# Reshaping a nanobody against a helix-turn-helix protein

A tyrosine on one of the target's helices is the landmark of this site, touched by two loops of the starting nanobody. The target is an HTH domain-containing protein from Bacteroidaceae, possibly just one domain of it.

Target sequence: MNTLVQLHRILELHQLIRSERTGHYTDLAAKLHVSVRTISNYFDELREMGAKIGFDELHTTYYYKNGFDMVYRFEIKVSSTEDNMLREEPTRISDG

Starting nanobody (VHH): QVQLVESGGGSVQAGGSLRLSCAASGNNYPLFIMGWFRQGPGKEREGVASIDLVGERTYYTDSVKGRFTISQDNAKNTIYLQMNSLKPEDTAMYFCAGDHGPDRDPLDPEDYKYWGRGTQVTVSS

Folding the sequences together gives this model.
């Protein structure tokens, strides 16, 4: 199981909860292409980070009962000679 | 609006057994977690056992491990608490509780939204 895939899935779950667009936990499993057991495990991880999660029956969505937010920056860079090559085609660039 | 109804309480001598039931109704979706809590005379309500209906995980307070078993019947939104080897200190009003959200502590009453009225369990020496 790829750790980066799991991280992306839990971040997606977090955004769905924060934006209050989750549906029921069975809908979440379908949206994230995981089992309901995996959704339960993701909820556990969020709770261990301090989230308190409620369910709004009227709008059919999970939501955070506290001010939980996951502020995260993830950056993947591929250093390449293409940055140098981009300027080889700057012909479309009036050089100034 | 979810309604929780307990049954199965009563009086029993120490060493005996009782089985509690709790039925959930009025919910459009299955609850995520349900559990049993108890309150003895002059004490605060404490968690006894709970069950994660999605992942089928169970949680028990230390004083009941090996003696109590929580289980479920998903077809009827019902949980059970089999209480064996009962002791006088198990005497309490037992409450069923449930919630749609996964709470931080499955045995913390503050993490549950829905509550039953309770059923009395009395264990005599």
């Amino acid at each position: 199981m790829n750790t980066l895939v799991q991280l992306h899935r839990i971040l997606e779950l977090h955004q769905l909860i924060r934006s209050e667009r989750t549906g029921h936990y069975t809908d979440l499993a379908a949206k994230l292409h995981v089992s309901v057991r995996t959704i339960s495990n993701y909820f556990d991880e969020l709770r261990e980070m301090g989230a308190k999660i409620g369910f709004d029956e009227l709008h059919t969505t999970y939501y955070y009962k506290n001010g939980f937010d996951m502020v995260y920056r993830f950056e993947i860079k591929v250093s390449s000679t293409e940055d140098n090559m981009l300027r080889e085609e700057p012909t479309r660039i009036s050089d100034g | 609006q979810v309604q929780l109804v307990e049954s199965g309480g009563g009086s029993v001598q120490a060493g005996g057994s009782l089985r509690l039931s709790c039925a959930a109704s009025g919910n459009n979706y299955p609850l995520f977690i349900m559990g049993w809590f108890r309150q003895g005379p002059g004490k605060e309500r404490e968690g006894v056992a709970s069950i994660d209906l999605v992942g089928e995980r169970t949680y028990y307070t230390d004083s009941v491990k090996g003696r109590f078993t929580i289980s479920q019947d998903n077809a009827k939104n019902t949980i059970y608490l089999q209480m064996n080897s009962l002791k006088p200190e198990d005497t309490a009003m037992y409450f069923c509780a449930g919630d749609h959200g996964p709470d931080r502590d499955p045995l913390d009453p503050e993490d549950y939204k829905y509550w039953g009225r309770g059923t009395q369990v009395t264990v005599s020496s």

All structures here are computational predictions, and all effects are calculated at their interfaces rather than measured. Numbering runs sequentially along each chain, not by an antibody scheme.

The binder's CDR1 lies against the target's His24 and that tyrosine, Tyr25. CDR2 faces the helix bearing Val36, Ser40 and Asp44, while CDR3 reaches Phe43, Arg47 and the strands carrying Phe55 and Tyr62. Each variant is compared with the baseline, the best design so far.

## The loops on either side of Tyr25

Y29G/F32L leaves predicted binding about level, so the baseline stays. In CDR1, Tyr29 rests on the target's His24, Phe55 and Thr60, whereas glycine only grazes His24. Leu32 keeps the old phenylalanine's contact with target Tyr25 but loses Ser40 and Phe43. New packing by the binder's Pro30, Asp103 and Tyr114 may compensate.

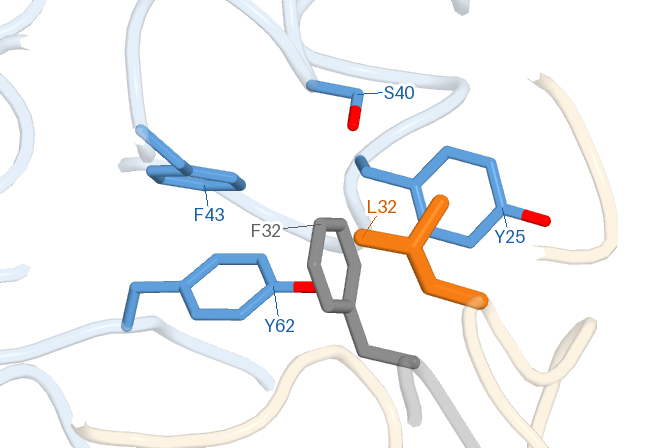
F32L beside target Tyr25, Ser40, Phe43 and Tyr62, with the old side chain gray, the new one orange and target residues blue. In every panel, a dashed line is a polar contact in that particular model; the text follows the consensus of the predictions, so the two can differ.

G55K is scored as a predicted gain. This CDR2 glycine scarcely meets the target's Arg37 and Ser40. Lysine lies along both and Asn41, hydrogen bonds to Arg37 through the backbone and to Asn41, and forms a salt bridge with Asp44. Its length and positive tip appear to suit this polar helix face, and it joins the baseline.

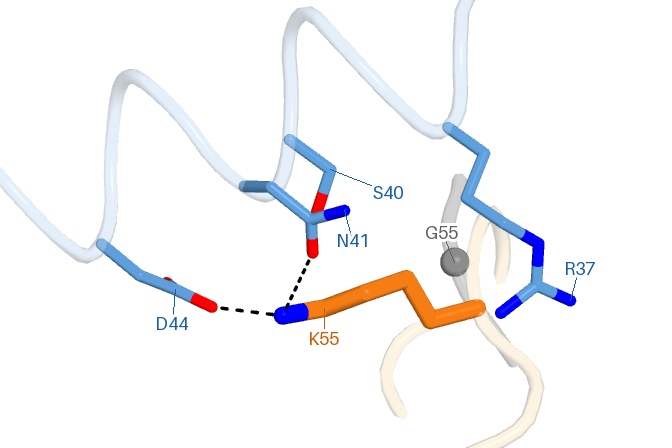
G55K with target Arg37, Ser40, Asn41 and Asp44.

For Y29W/G101P, the computed effect is strongly unfavorable, and the pair is dropped. Tyr29 had packed on target His24 and Thr60, and Gly101 in CDR3 had brushed Ile53. The variant cannot be placed reliably on the target. Tryptophan's bulk or proline's backbone restriction could be responsible.

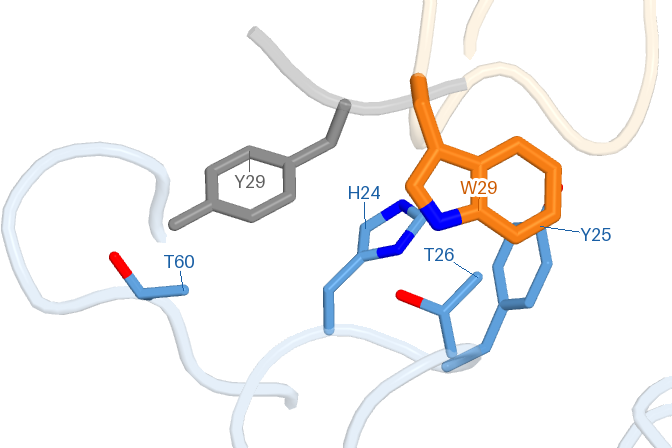
Y29W, with the variant laid onto the earlier pose, near target His24, Tyr25, Thr26 and Thr60.

The model suggests that L31I lowers affinity, so leucine stays. Leu31 makes a backbone hydrogen bond to target Tyr25, which isoleucine hardly touches. Branching next to the backbone may disturb the loop shape needed for that bond.

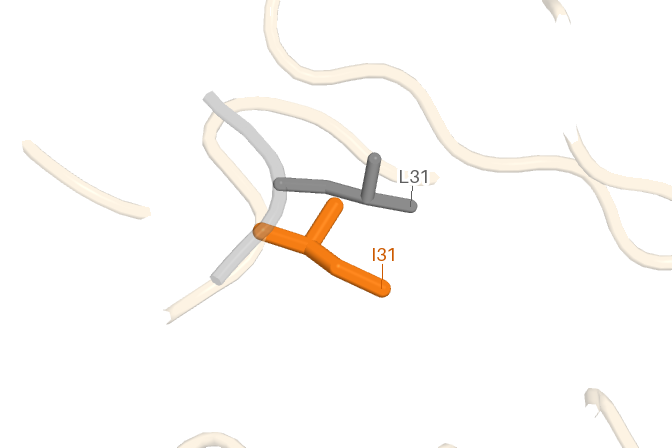
L31I, with no target residue close enough to draw.

## The edges of CDR3 and CDR1

D103L moves predicted binding neither up nor down and is not kept. Asp103 forms a salt bridge with target Lys65, while leucine only skims Arg47, against which the binder's Pro102 now packs. The salt bridge seems dispensable, as solvent-exposed charge pairs often are.

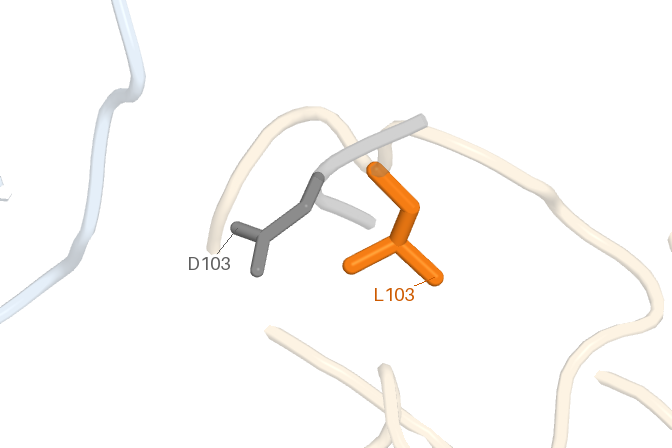
D103L, with the old binder laid onto the new pose and no target residue close enough to draw.

The computed verdict on L31F/K113L is neutral, and the baseline holds. Phe31 preserves the backbone bond to target Tyr25, consistent with main-chain geometry mattering more here than side-chain size. In CDR3, Lys113 has only glancing contact with target Phe55 and Glu57, and leucine with Glu57 alone.

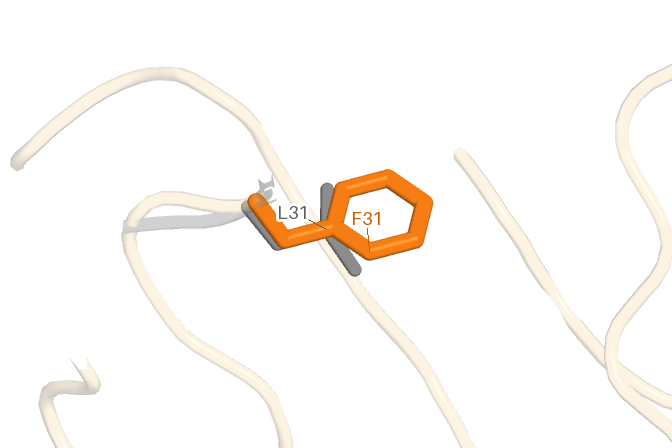
L31F, with no target residue near enough to show.

## The helix face around Ser40

V54E has a severely unfavorable predicted effect and is discarded. Val54 in CDR2 nestles among the target's Tyr25, Val36 and Ser40, and with glutamate no dependable binding arrangement emerges. A carboxylate probably fits poorly where a compact hydrocarbon sat.

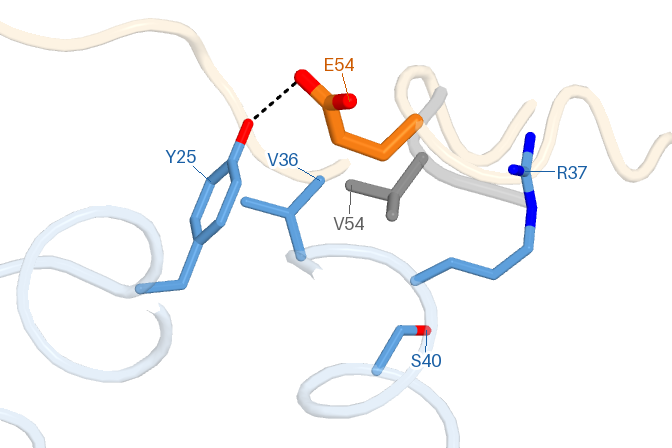
V54E among target Tyr25, Val36, Arg37 and Ser40.

According to the model, L31M/F32Y raises affinity, and both replacements enter the baseline. Met31 retains the backbone bond to target Tyr25. Tyr32 keeps a ring against Tyr25 and Phe43 and makes a hydrogen bond to Ser40, where phenylalanine only packed. That hydroxyl is a plausible explanation, although neither replacement is tested alone.

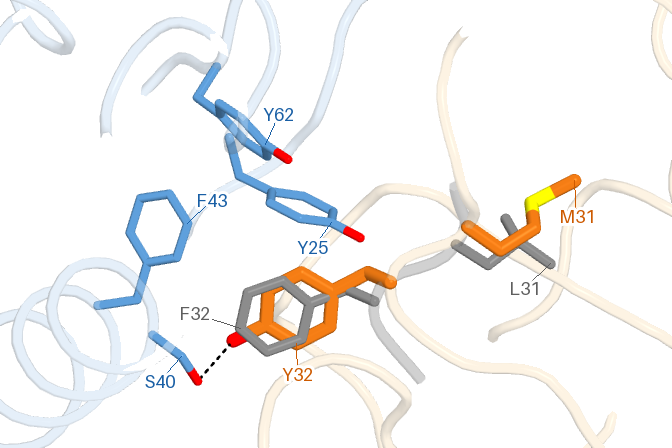
F32Y and L31M, with target Tyr25, Ser40, Phe43 and Tyr62.

V54A sends predicted binding downward, so valine remains. Of valine's three target partners, alanine keeps Val36 and loses Tyr25 and Ser40. A lone methyl group is probably too small to fill the space.

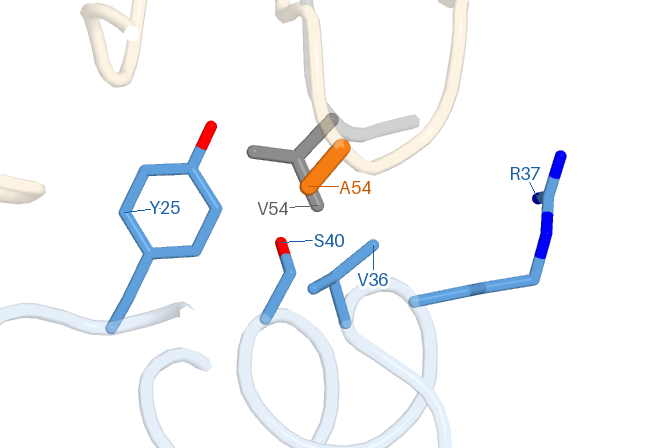
V54A facing target Tyr25, Val36, Arg37 and Ser40.

## CDR3 on the strands, CDR2 on the helix

H100F/D108N registers as a predicted gain and becomes the baseline. Phe100 gives up histidine's hydrogen bond to target His24, keeps the packing on Phe55 and the backbone bond to Tyr62, and adds packing on Glu57. Position 108 has no consistent target contact before or after. Elsewhere, the binder's Asp103 settles against Arg47 and its Lys55 loses the bond to Asn41. A less polar ring may suit target Phe55, but the two replacements cannot be credited separately.

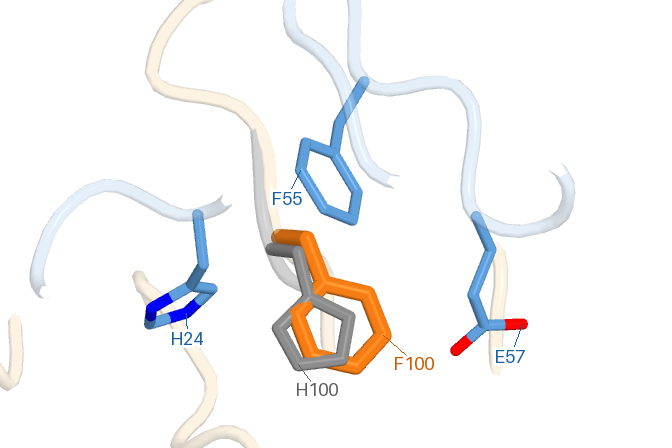
H100F beside target His24, Phe55 and Glu57.

The modelled effect of Y29W/P102D is heavily unfavorable, and neither is retained. Trp29 keeps tyrosine's contact with target His24 but loses Thr60. Pro102 had lain against Phe43, Ile53 and Tyr62, while aspartate reaches only Phe43, and the neighboring Asp103 lets go of Arg47 and Ile53. Putting a charge on this nonpolar patch is a likely cost, though tryptophan may also contribute.

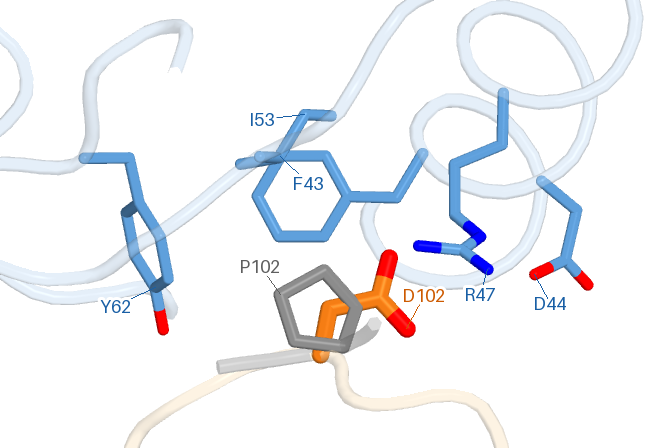
P102D with target Phe43, Asp44, Arg47, Ile53 and Tyr62.

Tried on this newer baseline, V54A leaves predicted affinity far lower and is again set aside. Alanine now reaches target Tyr25 and Val36 but still misses Ser40. The binder's Lys55 trades its Ser40 bond for one to Asn41, Phe100 loses its bond to Tyr62, and Asp103 its packing on Arg47. Valine may help seat the rest of the interface.

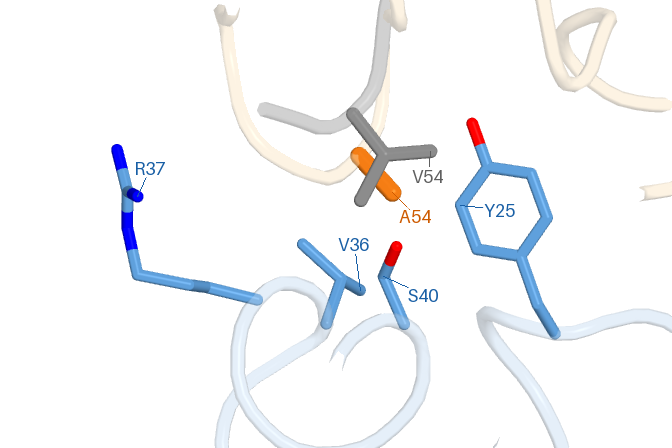
V54A on the newer baseline, with target Tyr25, Val36, Arg37 and Ser40.

With G101A, computed binding moves upward, and alanine is adopted. Glycine only brushes target Phe55 and Tyr62, whereas alanine packs against target Gly54. Its methyl may use the room left by a residue with no side chain, while also steadying CDR3. The binder's Pro102 loses contact with Tyr62, and Asp103 exchanges its salt bridge and packing with Arg47 for a backbone hydrogen bond.

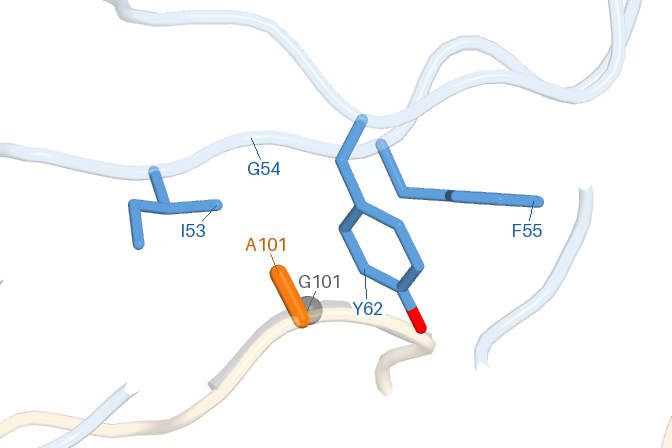
G101A over target Ile53, Gly54, Phe55 and Tyr62.

## From His24 across to Asp44

Y29N earns a predicted gain and is carried forward. Asparagine keeps tyrosine's contact with target His24 and gives up Thr60. The binder's framework residues Gln1 and Val2 now pack on target Glu57, with a backbone bond from Val2, while Lys113 loses its salt bridge there. The benefit may come from this rearrangement, since the local contacts alone do not explain it.

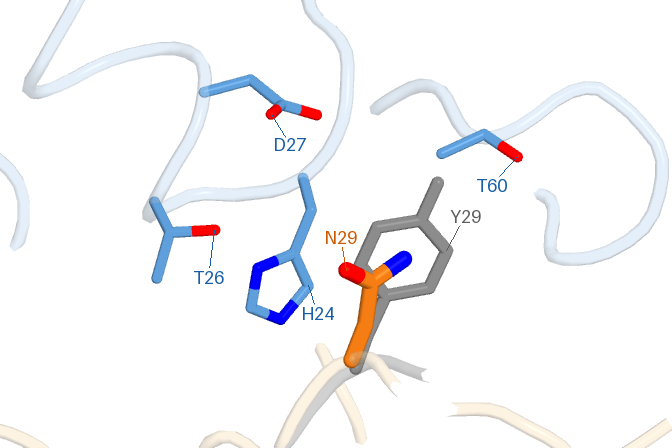
Y29N near target His24, Thr26, Asp27 and Thr60.

V54Y is computed to be very unfavorable and is rejected. Tyrosine touches target Tyr25 and Val36 and adds a backbone bond to Arg37, but loses valine's packing on Ser40. CDR1 gains bonds to Tyr25 and Thr26 while the binder's N-terminus leaves Glu57, suggesting that the large ring shifts the nanobody.

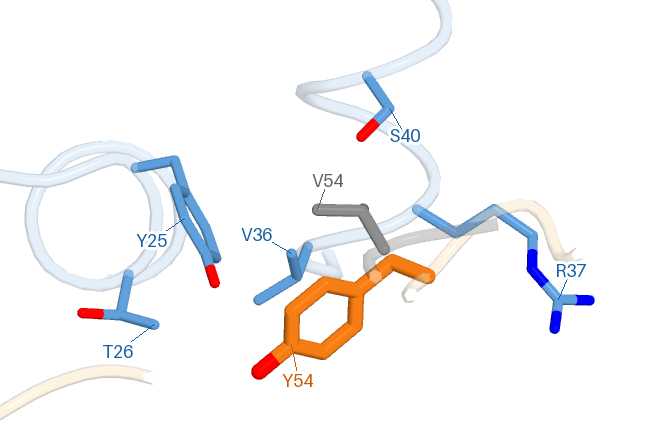
V54Y among target Tyr25, Thr26, Val36, Arg37 and Ser40.

The model puts affinity much lower with K55Y, so lysine stays. Tyrosine packs on target Ser40 and Asn41 and bonds to the latter, but forfeits the hydrogen bonds to Arg37 and Ser40 and the Asp44 salt bridge. The N-terminal contacts with Glu57 also disappear. Bulk evidently does not substitute for a flexible, positive side chain.

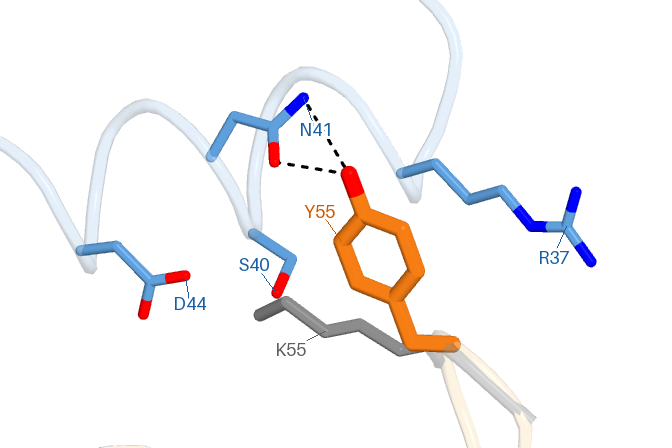
K55Y with target Arg37, Ser40, Asn41 and Asp44.

V54F drives predicted binding sharply downward and is not kept. Like tyrosine, phenylalanine retains target Tyr25 and Val36 and bonds to Arg37 through the backbone, while the Ser40 packing and N-terminal contacts with Glu57 vanish. This points to ring size, rather than the hydroxyl, as the shared problem.

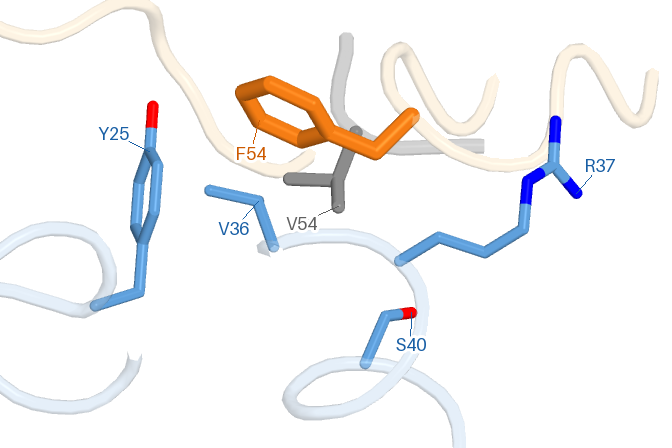
V54F among target Tyr25, Val36, Arg37 and Ser40.

P30G comes out as a large predicted loss, and proline remains. Pro30 packs on target His24 and makes a backbone bond to it, whereas glycine merely grazes His24 and Tyr25. The binder's Asn29 picks up a bond to His24 and Lys113 regains its salt bridge, but the N-terminus again releases Glu57. Proline's rigidity probably holds CDR1 in shape.

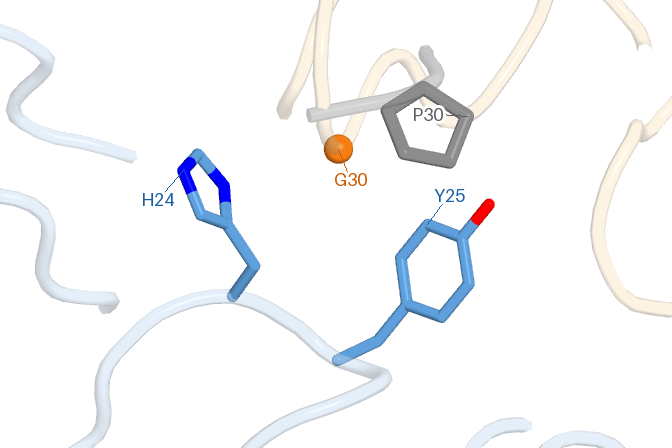
P30G beside target His24 and Tyr25.

## The whole interface

The best design carries Y29N/L31M/F32Y/G55K/H100F/G101A/D108N. It is predicted to bind far better than the starting nanobody, and its interface is modelled with confidence.

Final sequence: QVQLVESGGGSVQAGGSLRLSCAASGNNNPMYIMGWFRQGPGKEREGVASIDLVKERTYYTDSVKGRFTISQDNAKNTIYLQMNSLKPEDTAMYFCAGDFAPDRDPLNPEDYKYWGRGTQVTVSS

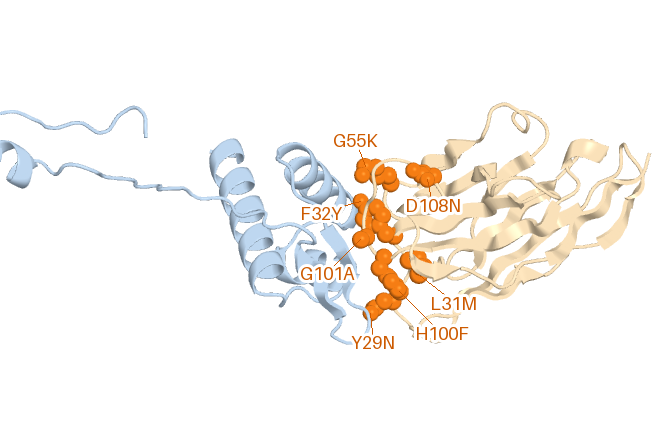
The final complex, with the target pale blue, the binder pale orange and side chains that differ from the start as orange spheres.

On the helical side, the predictions favor a compact nonpolar residue at binder position 54, where valine fits among target Tyr25, Val36 and Ser40. They favor a long, positive side chain at 55 to reach Asp44. Tyrosine at 32, adopted together with Met31, offers both aromatic packing and a bond to Ser40.

Around target His24 and Tyr25, they favor a small polar residue at 29, proline at 30 and a residue at 31 that preserves the backbone bond. On the strands, the preferred design sets an aromatic ring at 100 against target Phe55 and a methyl at 101 against target Gly54, with Pro102 resting on helical Phe43. The Asp103 side chain appears less important.

The predictions argue against making binder position 54 smaller, aromatic or acidic, and against tyrosine at 55, glycine at 30 and isoleucine at 31. Trp29, Pro101 and Asp102 are also suspect, though each appears only in paired replacements.